# Side-chain edits in an antibody Fv designed against an Xre family regulator

The target is an Xre family transcriptional regulator from *Monoglobus pectinilyticus*, possibly a single domain of the protein. Its binding site is mostly helical, with a few loop residues. Every structure and binding outcome described here is computed, not measured.

Target sequence: MINKNNQQIIKTVLSEILLSKRKEYKLTQEAMAHKCHITCRSYVNLENAVSIPSTPTFINILIICDIDPGEFIKKLKNAGDYT

Starting Fv: VH: QVQLPESGPRLVKPSETLSLTCSVSGESINSAGPGWTWIRQHPGKGLEWIGNISFAGLEYYSPSLKTRLTISIDTSKNQFYLRLNSATAADTAVYYCARAGREYADDDVVYEVVQVWGQGTTVTVSS VL: DIVMTQSPLSLPVTPGEPASISCRSSQSLDLDEDVSALDWYLQKPGQSPQLLIYLDSYRFSGVPDRFSGSGSGTYFTLKISRVEAEDVGVYYCMQDFSVTLTFGQGTKVEIK

Predicted starting complex, target first:
């Protein structure tokens, strides 16, 4: 069972990575949402750490934005309490 | 109230490492959300962003300094650090640490801004 | 890097008069139709910088309403509707559109 603190850490870490990728690509939030094949509101919610994506959406984002799953897990372990 | 006093040597010899500490009080540095930033100001000049380290440990550095620069965090001491290797006279400046936090706009847009600044510490690179 | 160019670099003002500072970016800072990644800071004499305006037009907490920001794309303006003595200092624009943040050169505002 994922506790509330770990849920917030997942939201925050994904939010930071998406923001970083969008800035690297020099895209608007709307353009980034189109790139990720989701609505602009859904993308904004992810980038603002409001929501966690569904597993299919998450996998698509990892692929489309060239996010290394191993590096993502390392960032979660460093930020969270996964003992 | 968040406070960010900077500390470290005021004089650094050329080719040595410039090392500064920012002590964070009023907030845990391990809080989700804020990023921790270094900015400097050369004598009689404007502001120059140096770099940032995020909650997730994402590191961003100014391209002109990237090869010499490290920013790091020690959550147990509630501190973050600046290391700038191979210092030259051009690195003489006032150094600020700062907290980058999220602010809100009318349409639920959340944006990161540099909200809280330290008092600044002058570092001179001279023989 | 996104280059930020401010104008004027020096702005002598008379108290009670309006003042205007412009900032131009080397590329668009628009995040969407209504918001741009452009912030304004004030550094008063002998002090650390302080945030005034974020997202082009949003006043930070405690900033008087005589300060307003406007603009889009590559051109932005900070206006002071009536300058007061405590408004002297150096004003900086900054972009947070890219992962590398950059400031304008600064505009020094001083009382004539």
């Amino acid at each position: 069972m994922i506790n509330k603190n770990n849920q917030q850490i997942i939201k925050t870490v994904l939010s930071e990575i998406l923001l970083s990728k969008r800035k690297e690509y020099k895209l608007t939030q709307e353009a980034m949402a189109h790139k990720c094949h989701i609505t602009c509101r859904s993308y904004v919610n992810l980038e603002n750490a409001v929501s966690i994506p569904s597993t299919p959406t998450f996998i698509n984002i990892l692929i489309i934005c060239d996010i290394d799953p191993g590096e993502f897990i390392k960032k979660l372990k460093n930020a969270g309490d996964y003992t | 109230q968040v406070q960010l006093p900077e500390s470290g040597p005021r004089l650094v010899k050329p080719s040595e490492t410039l090392s500064l500490t920012c002590s964070v009080s009023g907030e845990s540095i391990n809080s989700a959300g804020p990023g921790w930033t270094w900015i400097r100001q050369h004598p009689g000049k404007g502001l120059e962003w140096i770099g940032n380290i995020s909650f997730a440990g994402l590191e961003y550095y100014s391209p002109s300094l990237k090869t010499r620069l490290t920013i790091s965090i020690d959550t147990s001491k509630n501190q973050f650090y600046l290391r700038l290797n191979s210092a030259t006279a051009a690195d003489t400046a006032v150094y600020y640490c700062a907290r980058a936090g999220r602010e809100y706009a009318d349409d639920d847009v959340v944006y990161e801004v540099v909200q809280v600044w330290g008092q600044g510490t002058t570092v001179t690179v001279s023989s | 890097d996104i280059v930020m160019t401010q104008s004027p670099l020096s702005l002598p003002v008379t108290p009670g008069e309006p003042a205007s500072i412009s900032c131009r970016s080397s590329q668009s800072l628009d995040l969407d139709e209504d918001v741009s990644a452009l912030d304004w800071y004030l550094q008063k004499p002998g002090q650390s910088p302080q945030l005034l305006i974020y997202l082009d037009s949003y006043r930070f907490s405690g900033v008087p309403d005589r300060f307003s920001g406007s603009g889009s794309g590559t051109y932005f303006t900070l206006k002071i509707s009536r300058v007061e003595a405590e408004d002297v200092g150096v004003y900086y624009c900054m972009q947070d559109f890219s992962v590398t943040l950059t400031f304008g050169q600064g505009t020094k505002v001083e009382i004539k």

Numbering is sequential along each chain. Binder residues are labelled VH or VL, and all others belong to the target.

In the starting model, CDR-H2 lies against Thr12, Val13, Glu16, Ser20, Lys75 and Ala79. CDR-H3 reaches Ser15 and Asn48, while VL meets Lys23, Lys26 and Gln29. Each mutant is built on and compared with the baseline, the best design so far.

## 1. VH Arg102His and VH Val109Leu

With VH Arg102His and VH Val109Leu, predicted binding is reduced. In the baseline, VH Arg102 in CDR-H3 hydrogen-bonds to Ser15 and the Asn48 backbone, while VH Val109 only grazes Asn48. Histidine may be too short to bridge those partners, but the mutant has no reliable pose to confirm this.

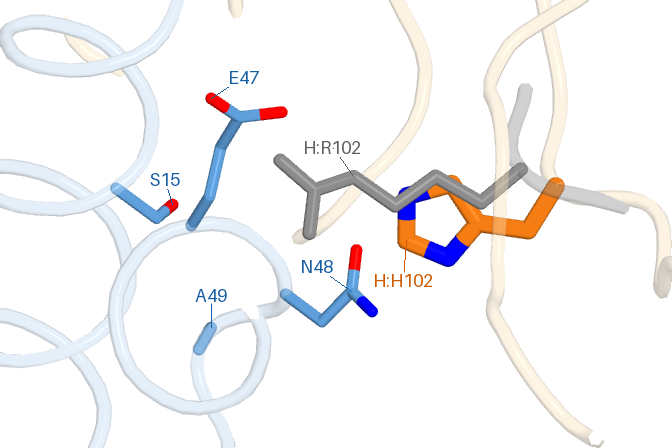
VH Arg102His is shown near Ser15, Glu47 and Asn48, with the old side chain gray, the new one orange and target residues blue. The close-ups each come from a single predicted structure, whose polar contacts are dashed; the description keeps to bonds found in a majority of the models.

## 2. VH Gly35Leu and VH Val110Tyr

VH Gly35Leu and VH Val110Tyr are predicted to weaken binding. VH Gly35 in CDR-H1 has no stable target contact, whereas VH Val110 packs against Asn48. Either larger side chain could crowd its surroundings, although the mutant's placement is uncertain.

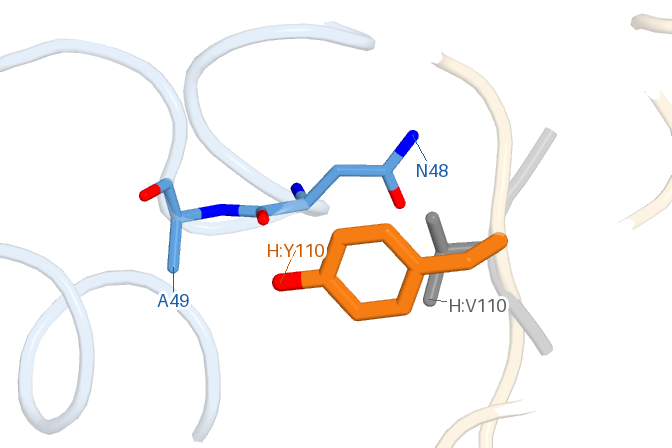
VH Val110Tyr is overlaid on the baseline pose beside Asn48 and Ala49.

## 3. VL Ser98Asp and VL Val99Ala

When CDR-L3 takes VL Ser98Asp and VL Val99Ala, predicted affinity falls. Baseline VL Val99 rests against Lys23, which VL Ser98 only brushes. Alanine would cover less of the lysine's hydrocarbon stem, but without a dependable pose neither edit can be singled out.

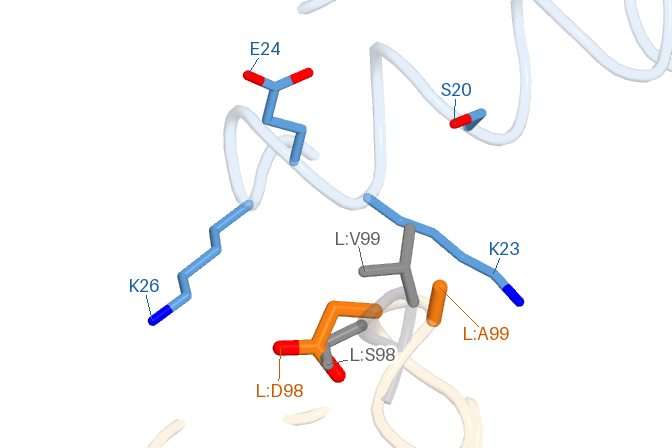
VL Ser98Asp and VL Val99Ala are overlaid on the baseline pose near Lys23, Glu24 and Lys26.

## 4. VH Arg102Thr and VL Leu31Ser

Combining VH Arg102Thr with VL Leu31Ser reduces predicted binding. The new pose is unresolved. Threonine, like histidine, lacks the reach of VH Arg102, suggesting that length matters there. VL Leu31 in CDR-L1 bonds to Gln29 backbone to backbone, a link serine could in principle keep.

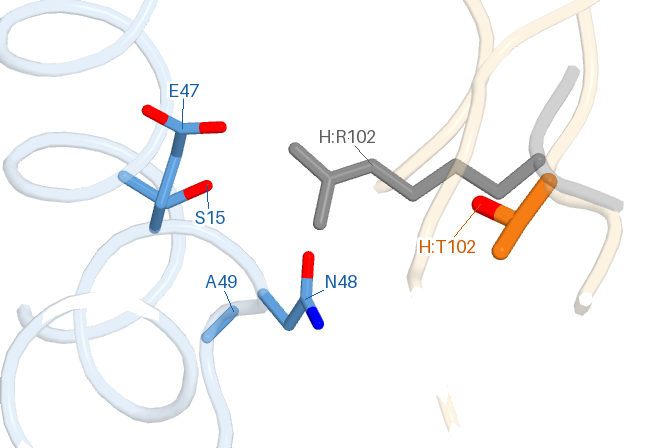
VH Arg102Thr is overlaid on the baseline pose near Ser15, Glu47 and Asn48.

## 5. VH Tyr60His and VL Ser98Ala

With VH Tyr60His and VL Ser98Ala, predicted binding is improved. VH His60 in CDR-H2 keeps tyrosine's hydrogen bond to Ser20, though not its packing. VL Ala98 now packs against Lys26, and VL Val99 gains Glu24. This nonpolar contact may outweigh the lost backbone bonds from VH Phe55 to Glu16 and VL Leu31 to Gln29. Both edits enter the baseline.

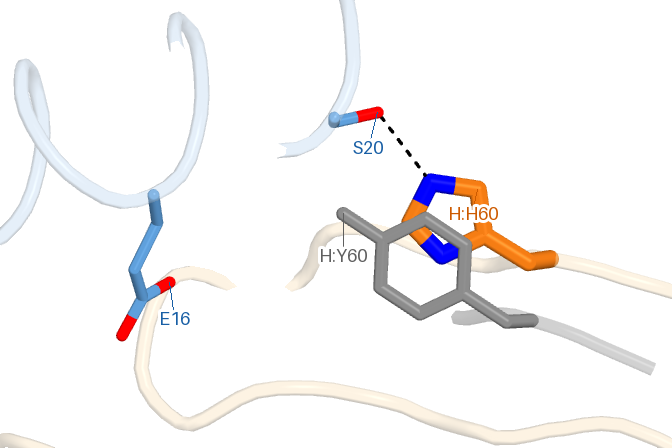
VH Tyr60His is shown with Glu16 and Ser20.

## 6. VH Val110Ile, VL Leu31Met and VL Asp96Ile

VH Val110Ile, VL Leu31Met and VL Asp96Ile leave predicted binding essentially unchanged. VH Ile110 extends its packing from Asn48 to Glu47, but VL Ile96 gives up aspartate's salt bridge with Lys23. VL Met31 remains peripheral. Gain and loss may cancel, and the baseline stays.

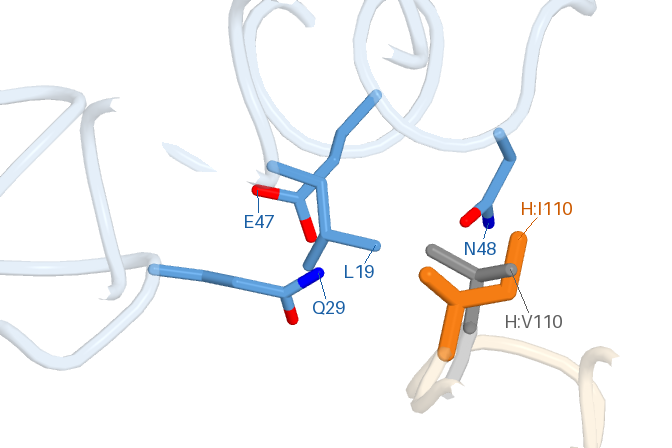
VH Val110Ile is shown with Leu19, Gln29, Glu47 and Asn48.

## 7. VH Phe55Asp, VH Val110Asn and VL Phe97Tyr

With VH Phe55Asp, VH Val110Asn and VL Phe97Tyr, predicted affinity falls sharply. No trustworthy pose emerges. All three edits add polarity where the baseline packs: VH Phe55 against Ile9 and Ala79, VH Val110 against Asn48, and VL Phe97 against Lys26 and Leu27. Placing aspartate on a hydrophobic patch is plausibly the costliest change.

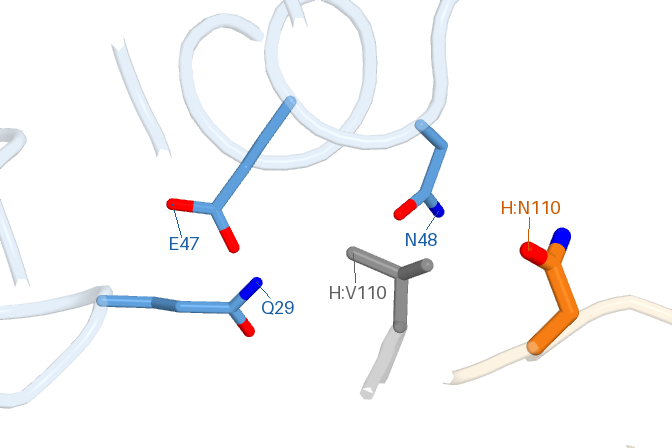
VH Val110Asn is overlaid on the baseline pose near Gln29, Glu47 and Asn48.

## 8. VH Ala32Gly and VL Leu31Thr

VH Ala32Gly together with VL Leu31Thr is predicted to weaken binding. Glycine removes the methyl group that meets Thr12, and VL Thr31 only skims Thr28, where leucine also brushes Arg22 and Gln29. VH Val110 trades its Asn48 packing for a backbone bond to Arg22. Thinner packing probably explains the decline.

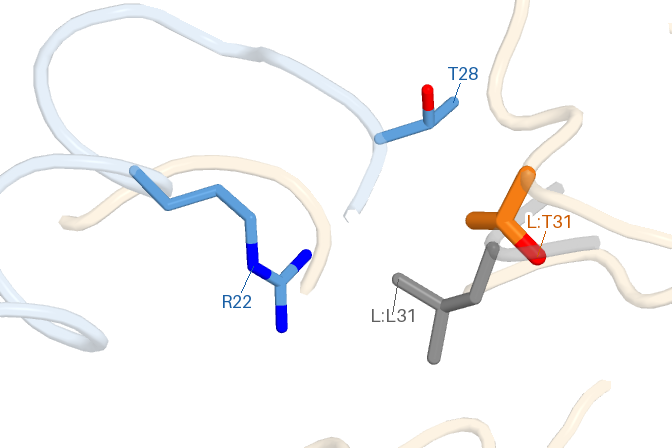
VL Leu31Thr is shown with Arg22 and Thr28.

## 9. VH Ala56Leu and VH Val109Ser

After VH Ala56Leu and VH Val109Ser, predicted binding is reduced. VH Leu56 contacts Val13 but loses alanine's backbone bond to Glu16, while VH Ser109 remains marginal. The bond from VH Arg102 to the Glu47 backbone and the salt bridge from VH Asp108 to Arg41 also disappear, suggesting that the new packing cannot repay the polar losses.

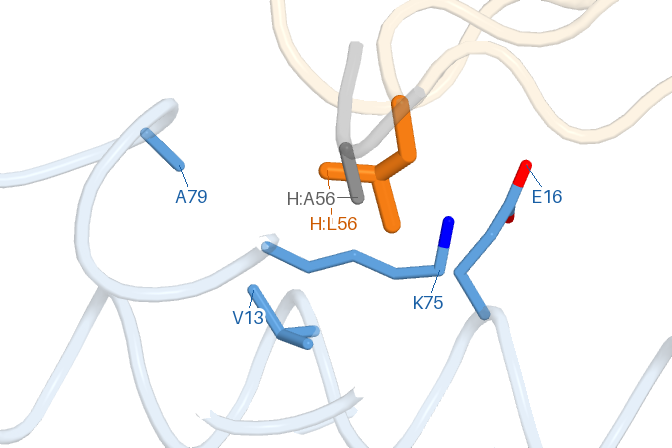
VH Ala56Leu is shown with Val13, Glu16, Lys75 and Ala79.

## 10. VH Gly33Phe, VH Tyr111Asp and VL Asp32Thr

With VH Gly33Phe, VH Tyr111Asp and VL Asp32Thr, predicted affinity rises. Where glycine hardly reaches the target, VH Phe33 in CDR-H1 packs against Thr12 and Glu16 and forms a backbone bond to Glu16. VH Asp111 turns a noncontacting position into a salt bridge with Lys23, and VL Thr32 grazes Gln29.

The ring and the new charge pairing likely outweigh the loss of VH Ala32 packing on Thr12 and of the VL Asp96 salt bridge to Lys23. All three edits are carried forward.

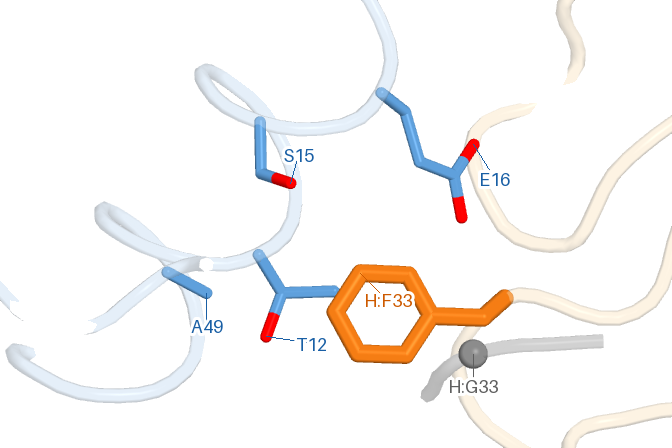
VH Gly33Phe is shown with Thr12, Ser15, Glu16 and Ala49.

## 11. VH Gly57Ser and VH His60Ser

VH Gly57Ser and VH His60Ser lower predicted affinity. VH Ser60 loses the Ser20 hydrogen bond, presumably because it is too short, and VH Ser57 only skims Lys75 and Asn78. Nearby, VH Ala56 loses its bond to Glu16 and VH Leu58 its packing against Ile17.

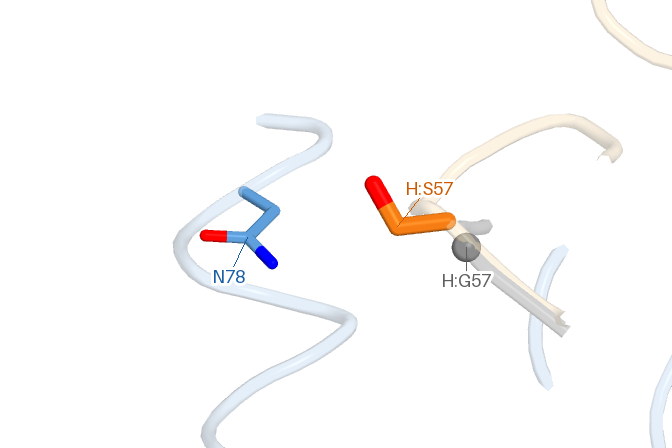
VH Gly57Ser is shown beside Asn78.

## 12. VH Ser54Ala, VH Gly57Met and VL Ala98Gly

For VH Ser54Ala, VH Gly57Met and VL Ala98Gly, predicted binding is reduced. VH Ala54 lacks the hydroxyl that bonds to Glu16, and the backbone bonds from VH Phe33 and VH Ala56 to Glu16 also vanish. VL Gly98 gives up Lys26. Gains, including VH Met57 against Asn78 and a VH Arg102 salt bridge to Glu16, apparently fail to compensate.

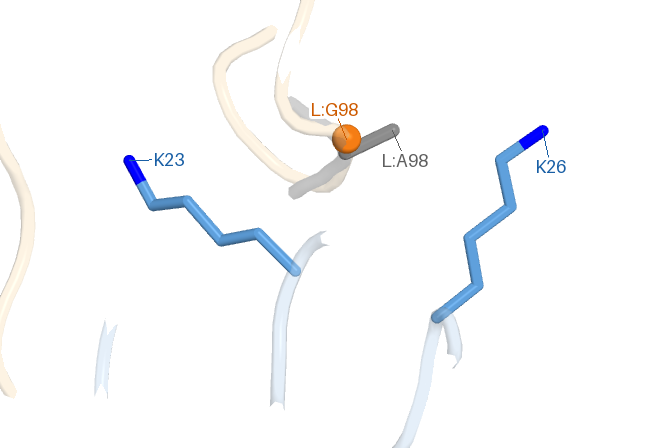
VL Ala98Gly is shown with Lys23 and Lys26.

## 13. VH Glu103Met and VH Glu112Tyr

With VH Glu103Met and VH Glu112Tyr, predicted binding is about the same. VH position 103 stays off the target. VH Tyr112 keeps the Leu19 packing and hydrogen-bonds to Glu16, which also pairs with VH Arg102 but loses its bonds to VH Phe33, VH Ser54 and VH Ala56. This looks like an even exchange of partners, and the baseline stays.

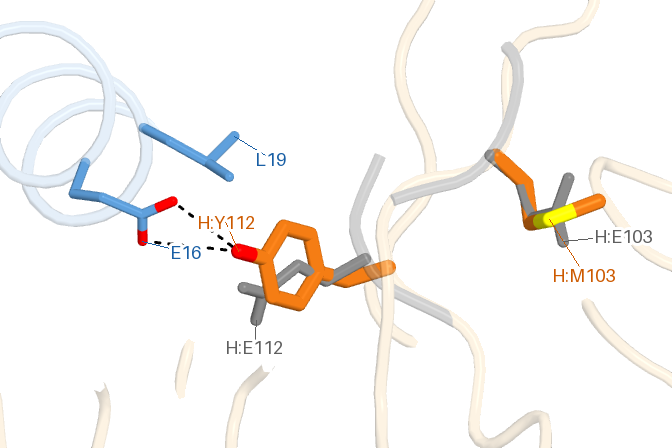
VH Glu112Tyr and VH Glu103Met are shown with Glu16 and Leu19.

## 14. VH Gly57Leu and VL Leu31Val

VH Gly57Leu and VL Leu31Val are predicted to strengthen binding. VH Leu57 packs against Asn78, where glycine only brushes Lys75. VL Val31 settles against Gln29 and restores the backbone bond there. VH Ala56 gains packing on Glu16, though VH Val110 loses Glu47. Unlike in mutant 12, Asn78 is engaged with the Glu16 bonds intact, which may explain the difference. Both edits join the baseline.

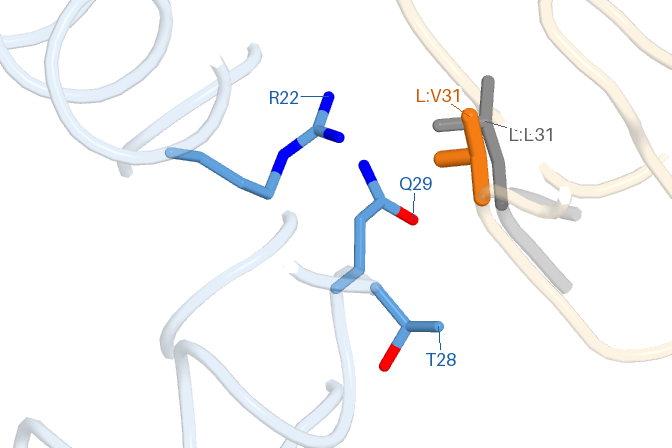
VL Leu31Val is shown with Arg22, Thr28 and Gln29.

## 15. VH Ala56Ile, VH Val109Leu and VH Glu112Tyr

VH Ala56Ile, VH Val109Leu and VH Glu112Tyr leave predicted affinity roughly level. VH Ile56 adds packing against Lys75, and VH Leu109 engages Asn48. Glu16 again gains VH Tyr112 and VH Arg102 as partners, while losing backbone bonds from VH positions 33 and 56. The baseline stays. Tolerance of VH Leu109 here points to the arginine edit as the likelier liability in mutant 1.

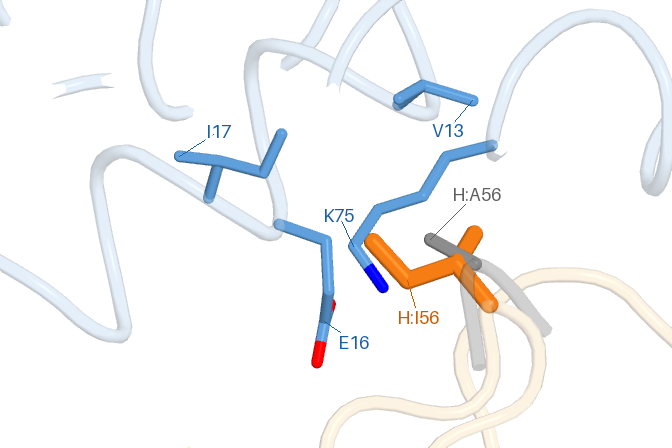
VH Ala56Ile is shown with Val13, Glu16, Ile17 and Lys75.

## 16. VH Ala32Thr, VH Ala56Lys and VL Ala98Glu

With VH Ala32Thr, VH Ala56Lys and VL Ala98Glu, predicted binding is greatly reduced. VH Lys56 abandons Val13, Glu16 and Lys75 for Asn78, perhaps because a long, charged chain fits poorly beside Val13 and Lys75. VH Thr32 loses touch with Thr12, and VH Phe33 and VH Ser54 lose their Glu16 bonds. New salt bridges, from VL Glu98 to Lys26 and VH Arg102 to Glu16, do not appear to offset this.

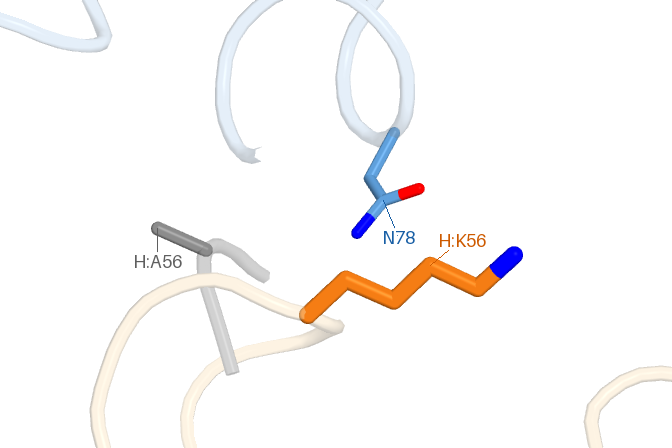
VH Ala56Lys is shown beside Asn78, with the baseline binder overlaid on the new pose.

## Final design and interface preferences

Mutant 14 is the best design overall, with a confidently modelled interface and predicted binding greatly improved over the start. It carries VH Gly33Phe, Gly57Leu, Tyr60His and Tyr111Asp, and VL Leu31Val, Asp32Thr and Ser98Ala. Because the edits arrive in groups, their individual contributions remain inferences.

Final Fv: VH: QVQLPESGPRLVKPSETLSLTCSVSGESINSAFPGWTWIRQHPGKGLEWIGNISFALLEHYSPSLKTRLTISIDTSKNQFYLRLNSATAADTAVYYCARAGREYADDDVVDEVVQVWGQGTTVTVSS VL: DIVMTQSPLSLPVTPGEPASISCRSSQSLDVTEDVSALDWYLQKPGQSPQLLIYLDSYRFSGVPDRFSGSGSGTYFTLKISRVEAEDVGVYYCMQDFAVTLTFGQGTKVEIK

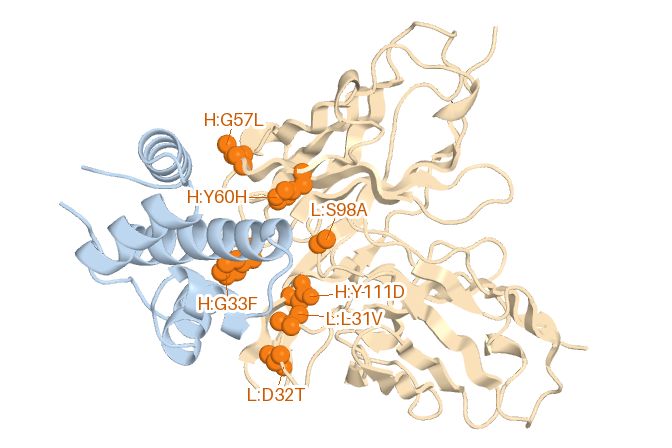
The final complex is shown with the target pale blue, the binder pale orange and side chains that differ from the start as orange spheres.

The predictions favor a binder that surrounds Glu16 with hydrogen bonds, here from the VH Ser54 hydroxyl and the backbones of VH Phe33 and a compact VH Ala56. Around this center they favor aromatic rings at VH 33 and 55 against Thr12, and leucines at VH 57 and 58 against Asn78, Ile17 and Lys75. Preferred polar partners are VH His60 for Ser20, the long VH Arg102 for Ser15 and the Glu47 backbone, and aspartates at VH 108 and 111 for Arg41 and Lys23.

Modest nonpolar side chains suit VH 110 against Asn48, VL 31 against Gln29, and VL 98 and 99 against Lys26 and Lys23, with VL Phe97 covering Leu27. The predictions argue against shortening VH Arg102, putting charge at VH 55 or 56, adding polarity at these packing positions, or giving up Glu16 hydrogen bonds without adequate replacements.